Mutating a nanobody against a Xenorhabdus core-binding domain

This site posed the problem of binding a polar surface where opposite charges lay a helical turn apart, beside an acidic loop and a few exposed hydrocarbon side chains. Polar groups buried there would need new partners to replace water. The target was the core-binding (CB) domain-containing protein of Xenorhabdus cabanillasii, and the binder was a nanobody. All structures and effects on binding described here came from computation, not experiment.

Target sequence: MRAAELERNGVSTQNDTEDLTVGDLLHKYLNDPDLGGKAGKTKKYVLNMLLDSDLSKLTLSELSVSHIIEYCKQRRSTGITPSTINHDVSYLTSVLKSAKPIYNIDYVSNPAYEARPLLIQMG

Starting nanobody: QVQLQESGGGLVQAGGSLRLSCAASERTSSILAMGWFRQAPGREREFLAQIYWRAGDTYYAESVKDRTTISRDNAKNTVYLEMNNLNADDTGIYFCAAAEGYRSLLGGGANYWGQGTQVTVSS

Co-folded model of the target and the binder:
Amino acid sequence: MRAAELERNGVSTQNDTEDLTVGDLLHKYLNDPDLGGKAGKTKKYVLNMLLDSDLSKLTLSELSVSHIIEYCKQRRSTGITPSTINHDVSYLTSVLKSAKPIYNIDYVSNPAYEARPLLIQMG
Amino acid sequence: QVQLQESGGGLVQAGGSLRLSCAASERTSSILAMGWFRQAPGREREFLAQIYWRAGDTYYAESVKDRTTISRDNAKNTVYLEMNNLNADDTGIYFCAAAEGYRSLLGGGANYWGQGTQVTVSS
Repeated sequence: MRAAELERNGVSTQNDTEDLTVGDLLHKYLNDPDLGGKAGKTKKYVLNMLLDSDLSKLTLSELSVSHIIEYCKQRRSTGITPSTINHDVSYLTSVLKSAKPIYNIDYVSNPAYEARPLLIQMG
Repeated sequence: QVQLQESGGGLVQAGGSLRLSCAASERTSSILAMGWFRQAPGREREFLAQIYWRAGDTYYAESVKDRTTISRDNAKNTVYLEMNNLNADDTGIYFCAAAEGYRSLLGGGANYWGQGTQVTVSS
């Protein structure tokens, strides 16, 4: 467990009863020196784009597969390729996976992971 | 409009501690960061510390990091600054500030400012 290292770098792992948003988690991940801090430029760009999106305003408990699909449809409509969108969603999958084991957030769902087979089927 | 009210300033002896409070008139979902600056006579305003409300993540100016603690009480819409081992260079007006979204106070992102509270360190 590296909670002490994260706290030293300002990333809280304290147990908190408040509902965290997708944006809160993205921000923690991006400022994590071992995860977002080591991410390449493309991954950082995608995660910051997600942080600026309407998805980031949802609480983790509100986030659903439907929200992921709608986000992807909106991205597709601007001319972004399905391959690029699938890669962007895989980065979000990684962020959601970090919630409980890294940041001690009581959240184990992964709507981004669950959405991937549907996104592949849709093209 | 959010209003910020500082308290806890005054005369402090060298080697002592300051303990400041900043109460926000309301807690809005858009205000995610609060923190502290100070301004010594004839000098530019200097960032000290910030904390993100929901996530609890903290950031400190390197010059004060080892003797400064920022904390929050979300039920009271209040943040606190504690700084130990004060010296004459710590004399100045201490300002509370708040920012919307994930803007950092450090990067000039403050949307709201308090009126400031005077701290004077005597020998």

Residues were numbered sequentially along each chain, without an antibody scheme. In the starting model, the binder's CDR2 met the target's D24, H27 and K28 and the stretch from G10 to S12, while Y102 of CDR3 lay against the same helix. Binder R27, R72 and N74 reached the target's acidic D16 and E18. Each mutant was made from the working design, the best so far, and compared with it.

1. Computationally, the A55Y/G56T mutant bound far less favorably than the working design. In CDR2, the backbone of A55 had hydrogen-bonded to target K28, and G56 had grazed target S12. The mutant could not be placed reliably. Two larger side chains may have crowded this turn, but their effects were inseparable.

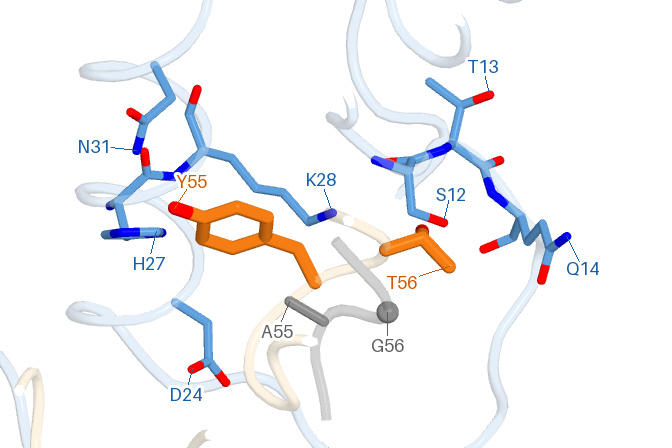
A55Y/G56T overlaid on the earlier pose near target S12, D24, H27 and K28, with old side chains gray, new ones orange and target residues blue. Throughout, dashed lines are the polar contacts of just the one model drawn; the discussion ignores those that don't recur across predictions.

2. The R27Y/T58G mutant was predicted to lose much of its affinity. R27 in CDR1 had formed a salt bridge with target E18, and T58 in CDR2 a backbone hydrogen bond with target G10. No dependable pose emerged. Tyrosine removed a charge and glycine probably loosened the backbone, and either could have mattered.

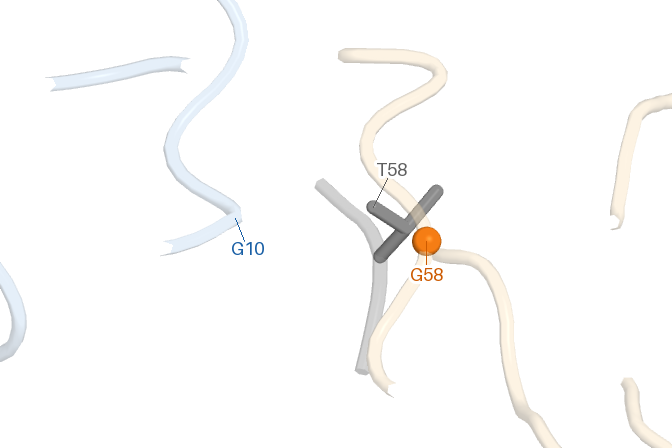
T58G overlaid on the earlier pose beside target G10.

3. Modelled affinity after G56Q stood far below that of the working design, and the binding mode became uncertain. Since G56 had only brushed target S12, a lost contact was an unlikely cause. More plausibly, the turn needed the small size or backbone freedom of glycine.

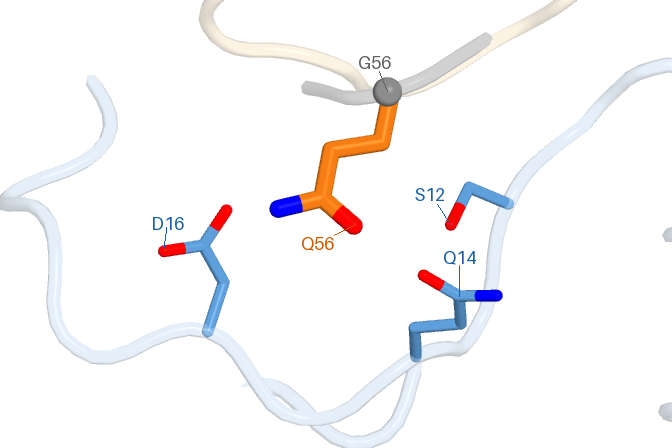
G56Q overlaid on the earlier pose near target S12, Q14 and D16.

4. In the calculations, the Y59F mutant bound comparably to the working design and was not adopted. Y59 in CDR2 had lightly touched target H27 and N31, whereas F59 held no lasting contact. The salt bridge from framework R72 to target D16 also disappeared. Neither it nor the tyrosine hydroxyl seemed to contribute much.

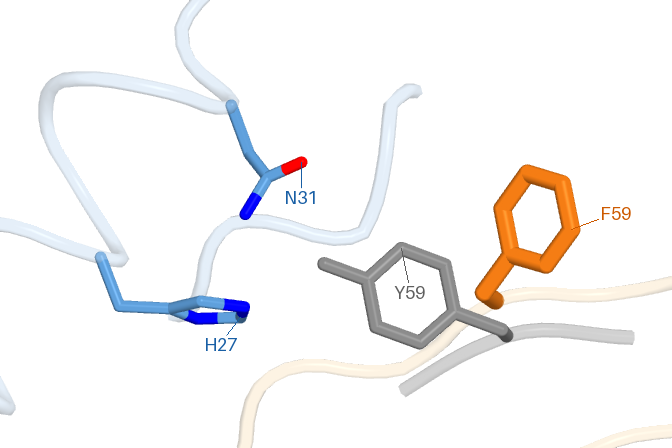
Y59F beside target H27 and N31.

5. R27P was predicted to weaken binding severely. The arginine had paired with target E18, and the proline mutant found no convincing pose. Beyond removing a charge, proline restricts the backbone and lacks an amide hydrogen, so it may have distorted CDR1.

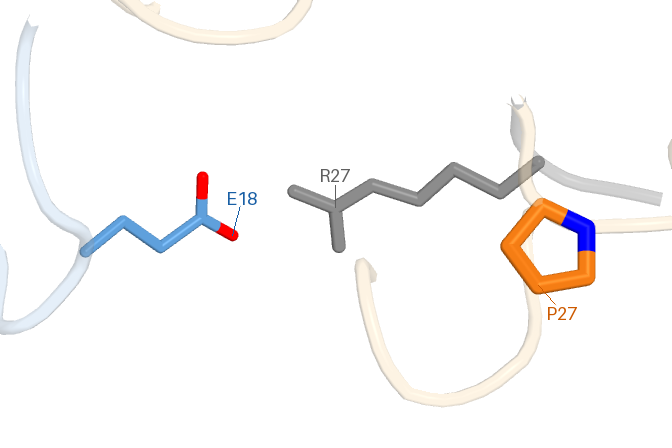
R27P overlaid on the earlier pose near target E18.

6. Computed affinity after R27K/A55V fell below that of the working design. Without a trustworthy pose, neither the bridge from position 27 to target E18 nor the backbone bond from position 55 to target K28 could be followed. Lysine kept the charge while valine added branched bulk, but this mutant alone could not apportion the loss.

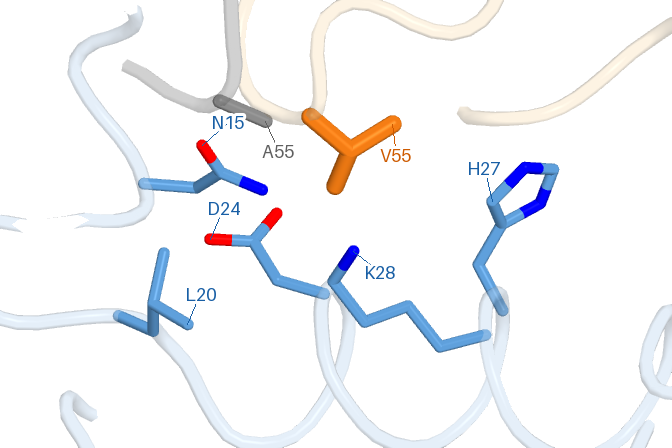
A55V near target L20, D24, H27 and K28.

7. The Y59V/Y102E mutant bound far less favorably in the model, with no well-defined pose. Y59 had been marginal, but Y102 had rested against target G23, D24, H27 and L51 and hydrogen-bonded to D24, including its backbone. Replacing that ring with a carboxylate beside an aspartate was the likelier cause, although it was not tested alone.

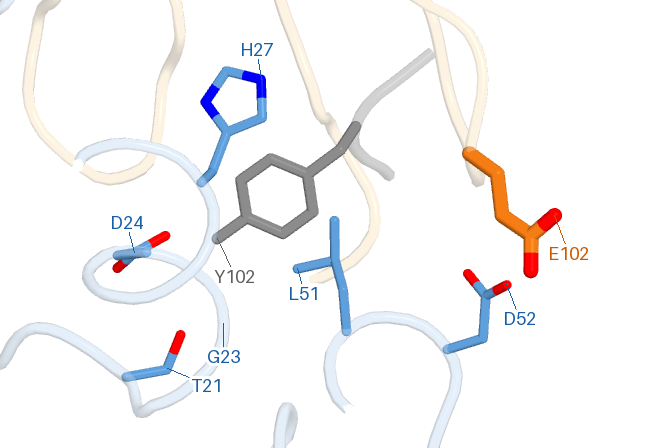
Y102E overlaid on the earlier pose near target G23, D24, H27 and L51.

8. The A55V/T58E mutant was expected to lose affinity heavily and could not be positioned with confidence. Both original residues had bonded through their backbones, to target K28 and G10 respectively. The new side chains may have disturbed the loop shape that aligned those bonds, with neither mutation singled out.

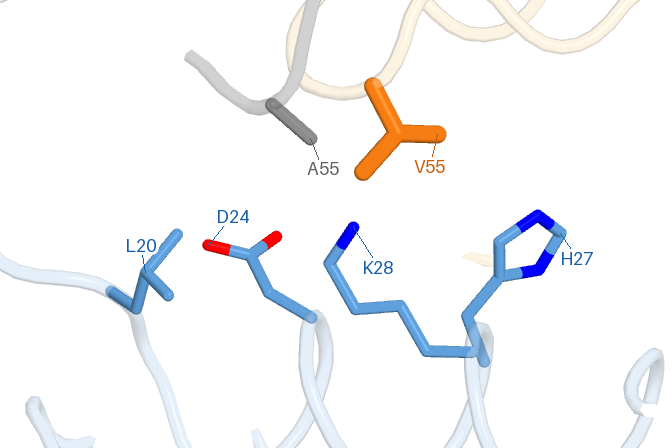
A55V near target D24, H27 and K28.

9. Predicted affinity after D57S dropped far below that of the working design. D57 in CDR2 had lain against target V11, hydrogen-bonded to the backbone of S12 and formed a salt bridge with K28. The mutant had no reliable pose. Serine, shorter and neutral, presumably could not serve both the target's backbone and its lysine.

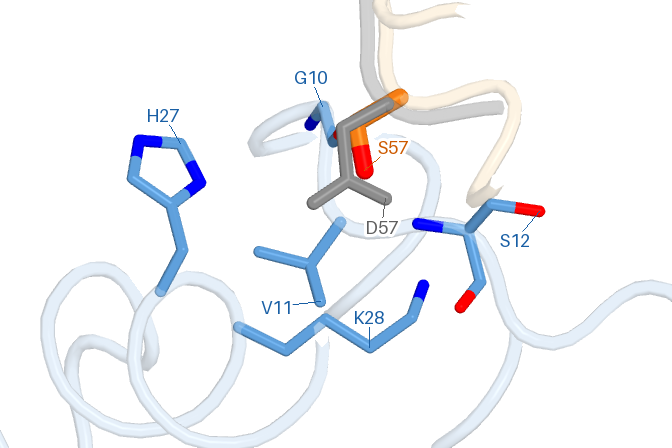
D57S overlaid on the earlier pose near target V11, S12 and K28.

10. Computationally, the D57P/Y102F mutant bound much less favorably, again with an unresolved pose. It lacked both the carboxylate facing target K28 and the hydroxyl on the ring beside target D24. Because losing D57 alone had been so costly, the result said little about phenylalanine at 102.

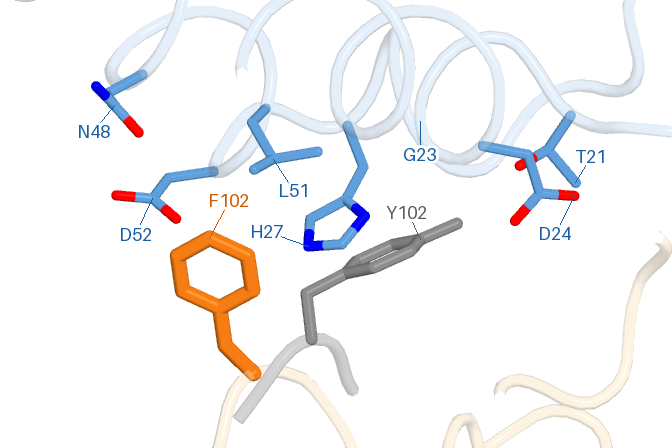
Y102F overlaid on the earlier pose near target G23, D24, H27 and L51.

11. The L106E/G109N mutant was predicted to lose affinity. Neither CDR3 position touched the target consistently, before or after. Yet D57 lost its contacts with target V11 and S12, and T58 its bond to target G10. The effect appeared indirect, perhaps passed on through a change in loop conformation.

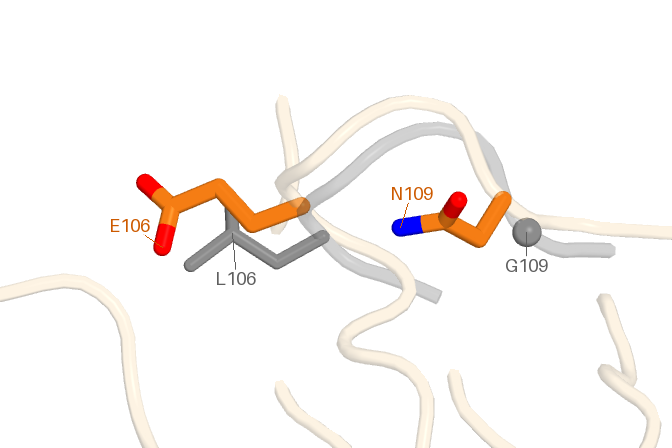
L106E/G109N, with no target residue close enough to be drawn.

12. Modelled affinity after R27K stayed about level with that of the working design, which was retained. K27 did not sustain the bridge to target E18, while binder Y59 settled against target H27. The bridge therefore seemed dispensable, pointing to backbone distortion in mutant 5 and to A55V as the likelier liability in mutant 6.

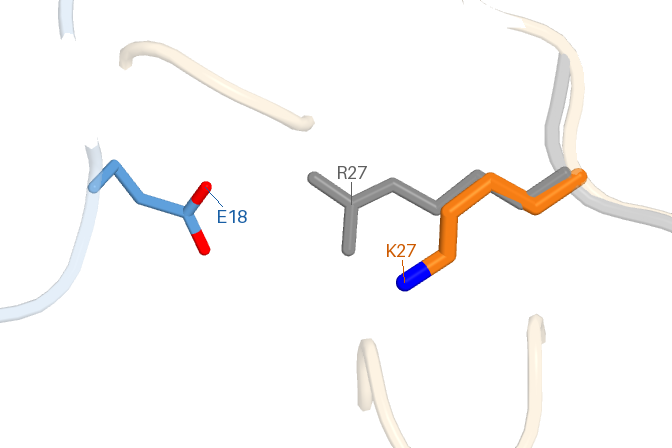
R27K near target E18.

13. The R54Y mutant bound far less favorably by computation and yielded no credible pose. R54 in CDR2 had lain along target L20 and D24, forming a salt bridge with the latter. A rigid, neutral ring probably could not replace a flexible cation at this carboxylate.

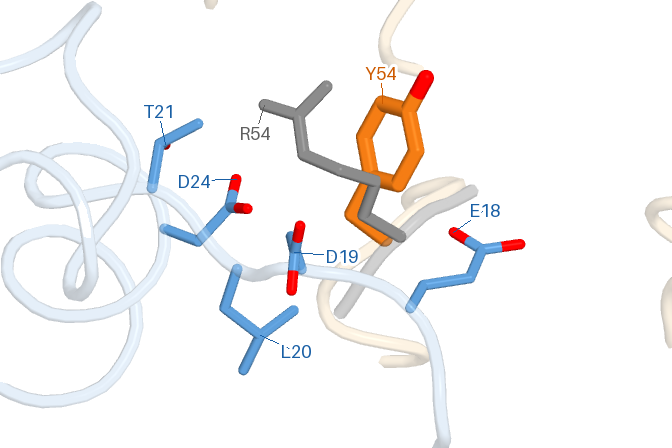
R54Y overlaid on the earlier pose near target L20 and D24.

14. The Y52M/S104D mutant was predicted to gain affinity and became the working design. In CDR2, M52 leaned on target H27 as the tyrosine had. In CDR3, where S104 had made no persistent contact, D104 touched and hydrogen-bonded to that histidine. A carboxylate suits an imidazole donor, and flexible methionine may have accommodated it, though neither mutation was tested separately. The pose shifted: binder Y59 met target H27, D57 met target S12, and the backbone bond of A55 moved from target K28 to S12. Y102 gave up its contact with target G23 and its bond to the backbone of D24.

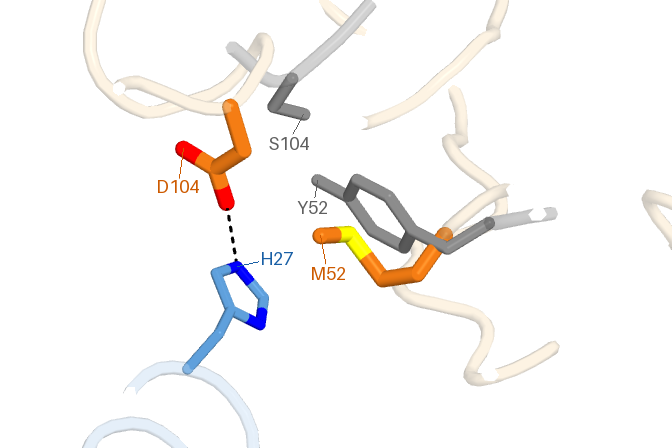
Y52M/S104D around target H27.

15. Computed affinity after D57P stood far below that of the new working design, with no settled pose. D57 had contacted target V11, S12 and K28, retaining its hydrogen bond and salt bridge. As with serine, loss of the carboxylate was the probable cause, perhaps compounded by proline's rigidity.

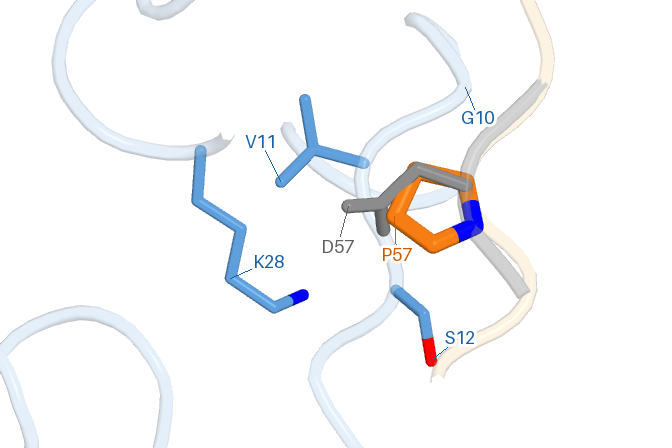
D57P overlaid on the earlier pose near target V11, S12 and K28.

16. In the model, the L32V mutant bound more favorably than the working design and replaced it. L32 in CDR1 had just grazed target D24, and V32 made no regular contact. The pose shifted again. Binder Y102 left target D52 and D54, regained G23 and the backbone of D24, and added a hydrogen bond to T21, while A55 lost its bond to target S12. The smaller side chain may have let Y102 seat better against the helix.

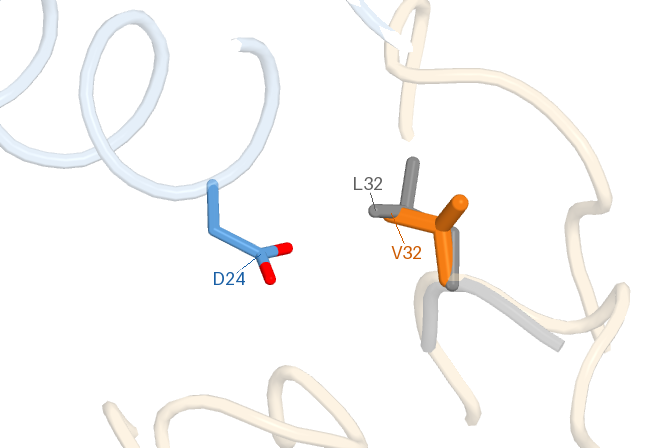
L32V near target D24.

The best design overall carried L32V/Y52M/S104D. It was predicted to bind far better than the starting nanobody, with moderate confidence in the modelled interface.

Final nanobody: QVQLQESGGGLVQAGGSLRLSCAASERTSSIVAMGWFRQAPGREREFLAQIMWRAGDTYYAESVKDRTTISRDNAKNTVYLEMNNLNADDTGIYFCAAAEGYRDLLGGGANYWGQGTQVTVSS

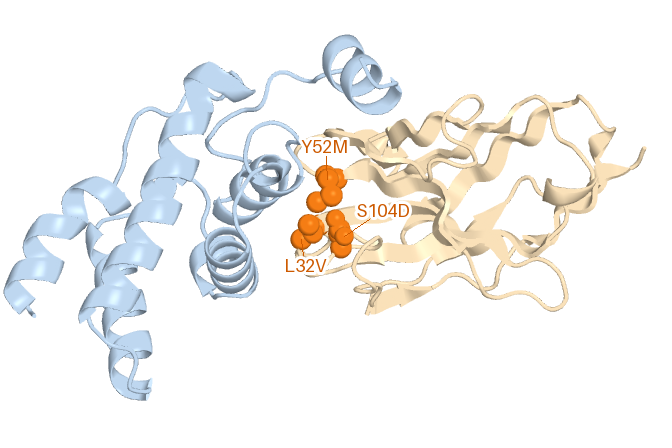
The final complex, with the target pale blue, the binder pale orange and side chains that differ from the start shown as orange spheres.

The predictions favored a binder centered on the target's D24, H27 and K28, with a cation, R54, paired with D24 and a carboxylate, D57, paired with K28. Target H27 was best served by packing from binder M52, Y59 and Y102 and a hydrogen bond from D104. Y102 offered both a ring for target G23, H27, L51 and S56 and hydrogen bonds to T21 and D24. Behind these contacts, the models preferred the smaller valine at binder position 32 and tolerated conservative changes at 27 and 59. They disfavored neutral replacements at 54 or 57, proline at 27, added bulk in the turn at 55 and 56, and the paired polar mutations at 106 and 109, even though those positions made no lasting contact with the target.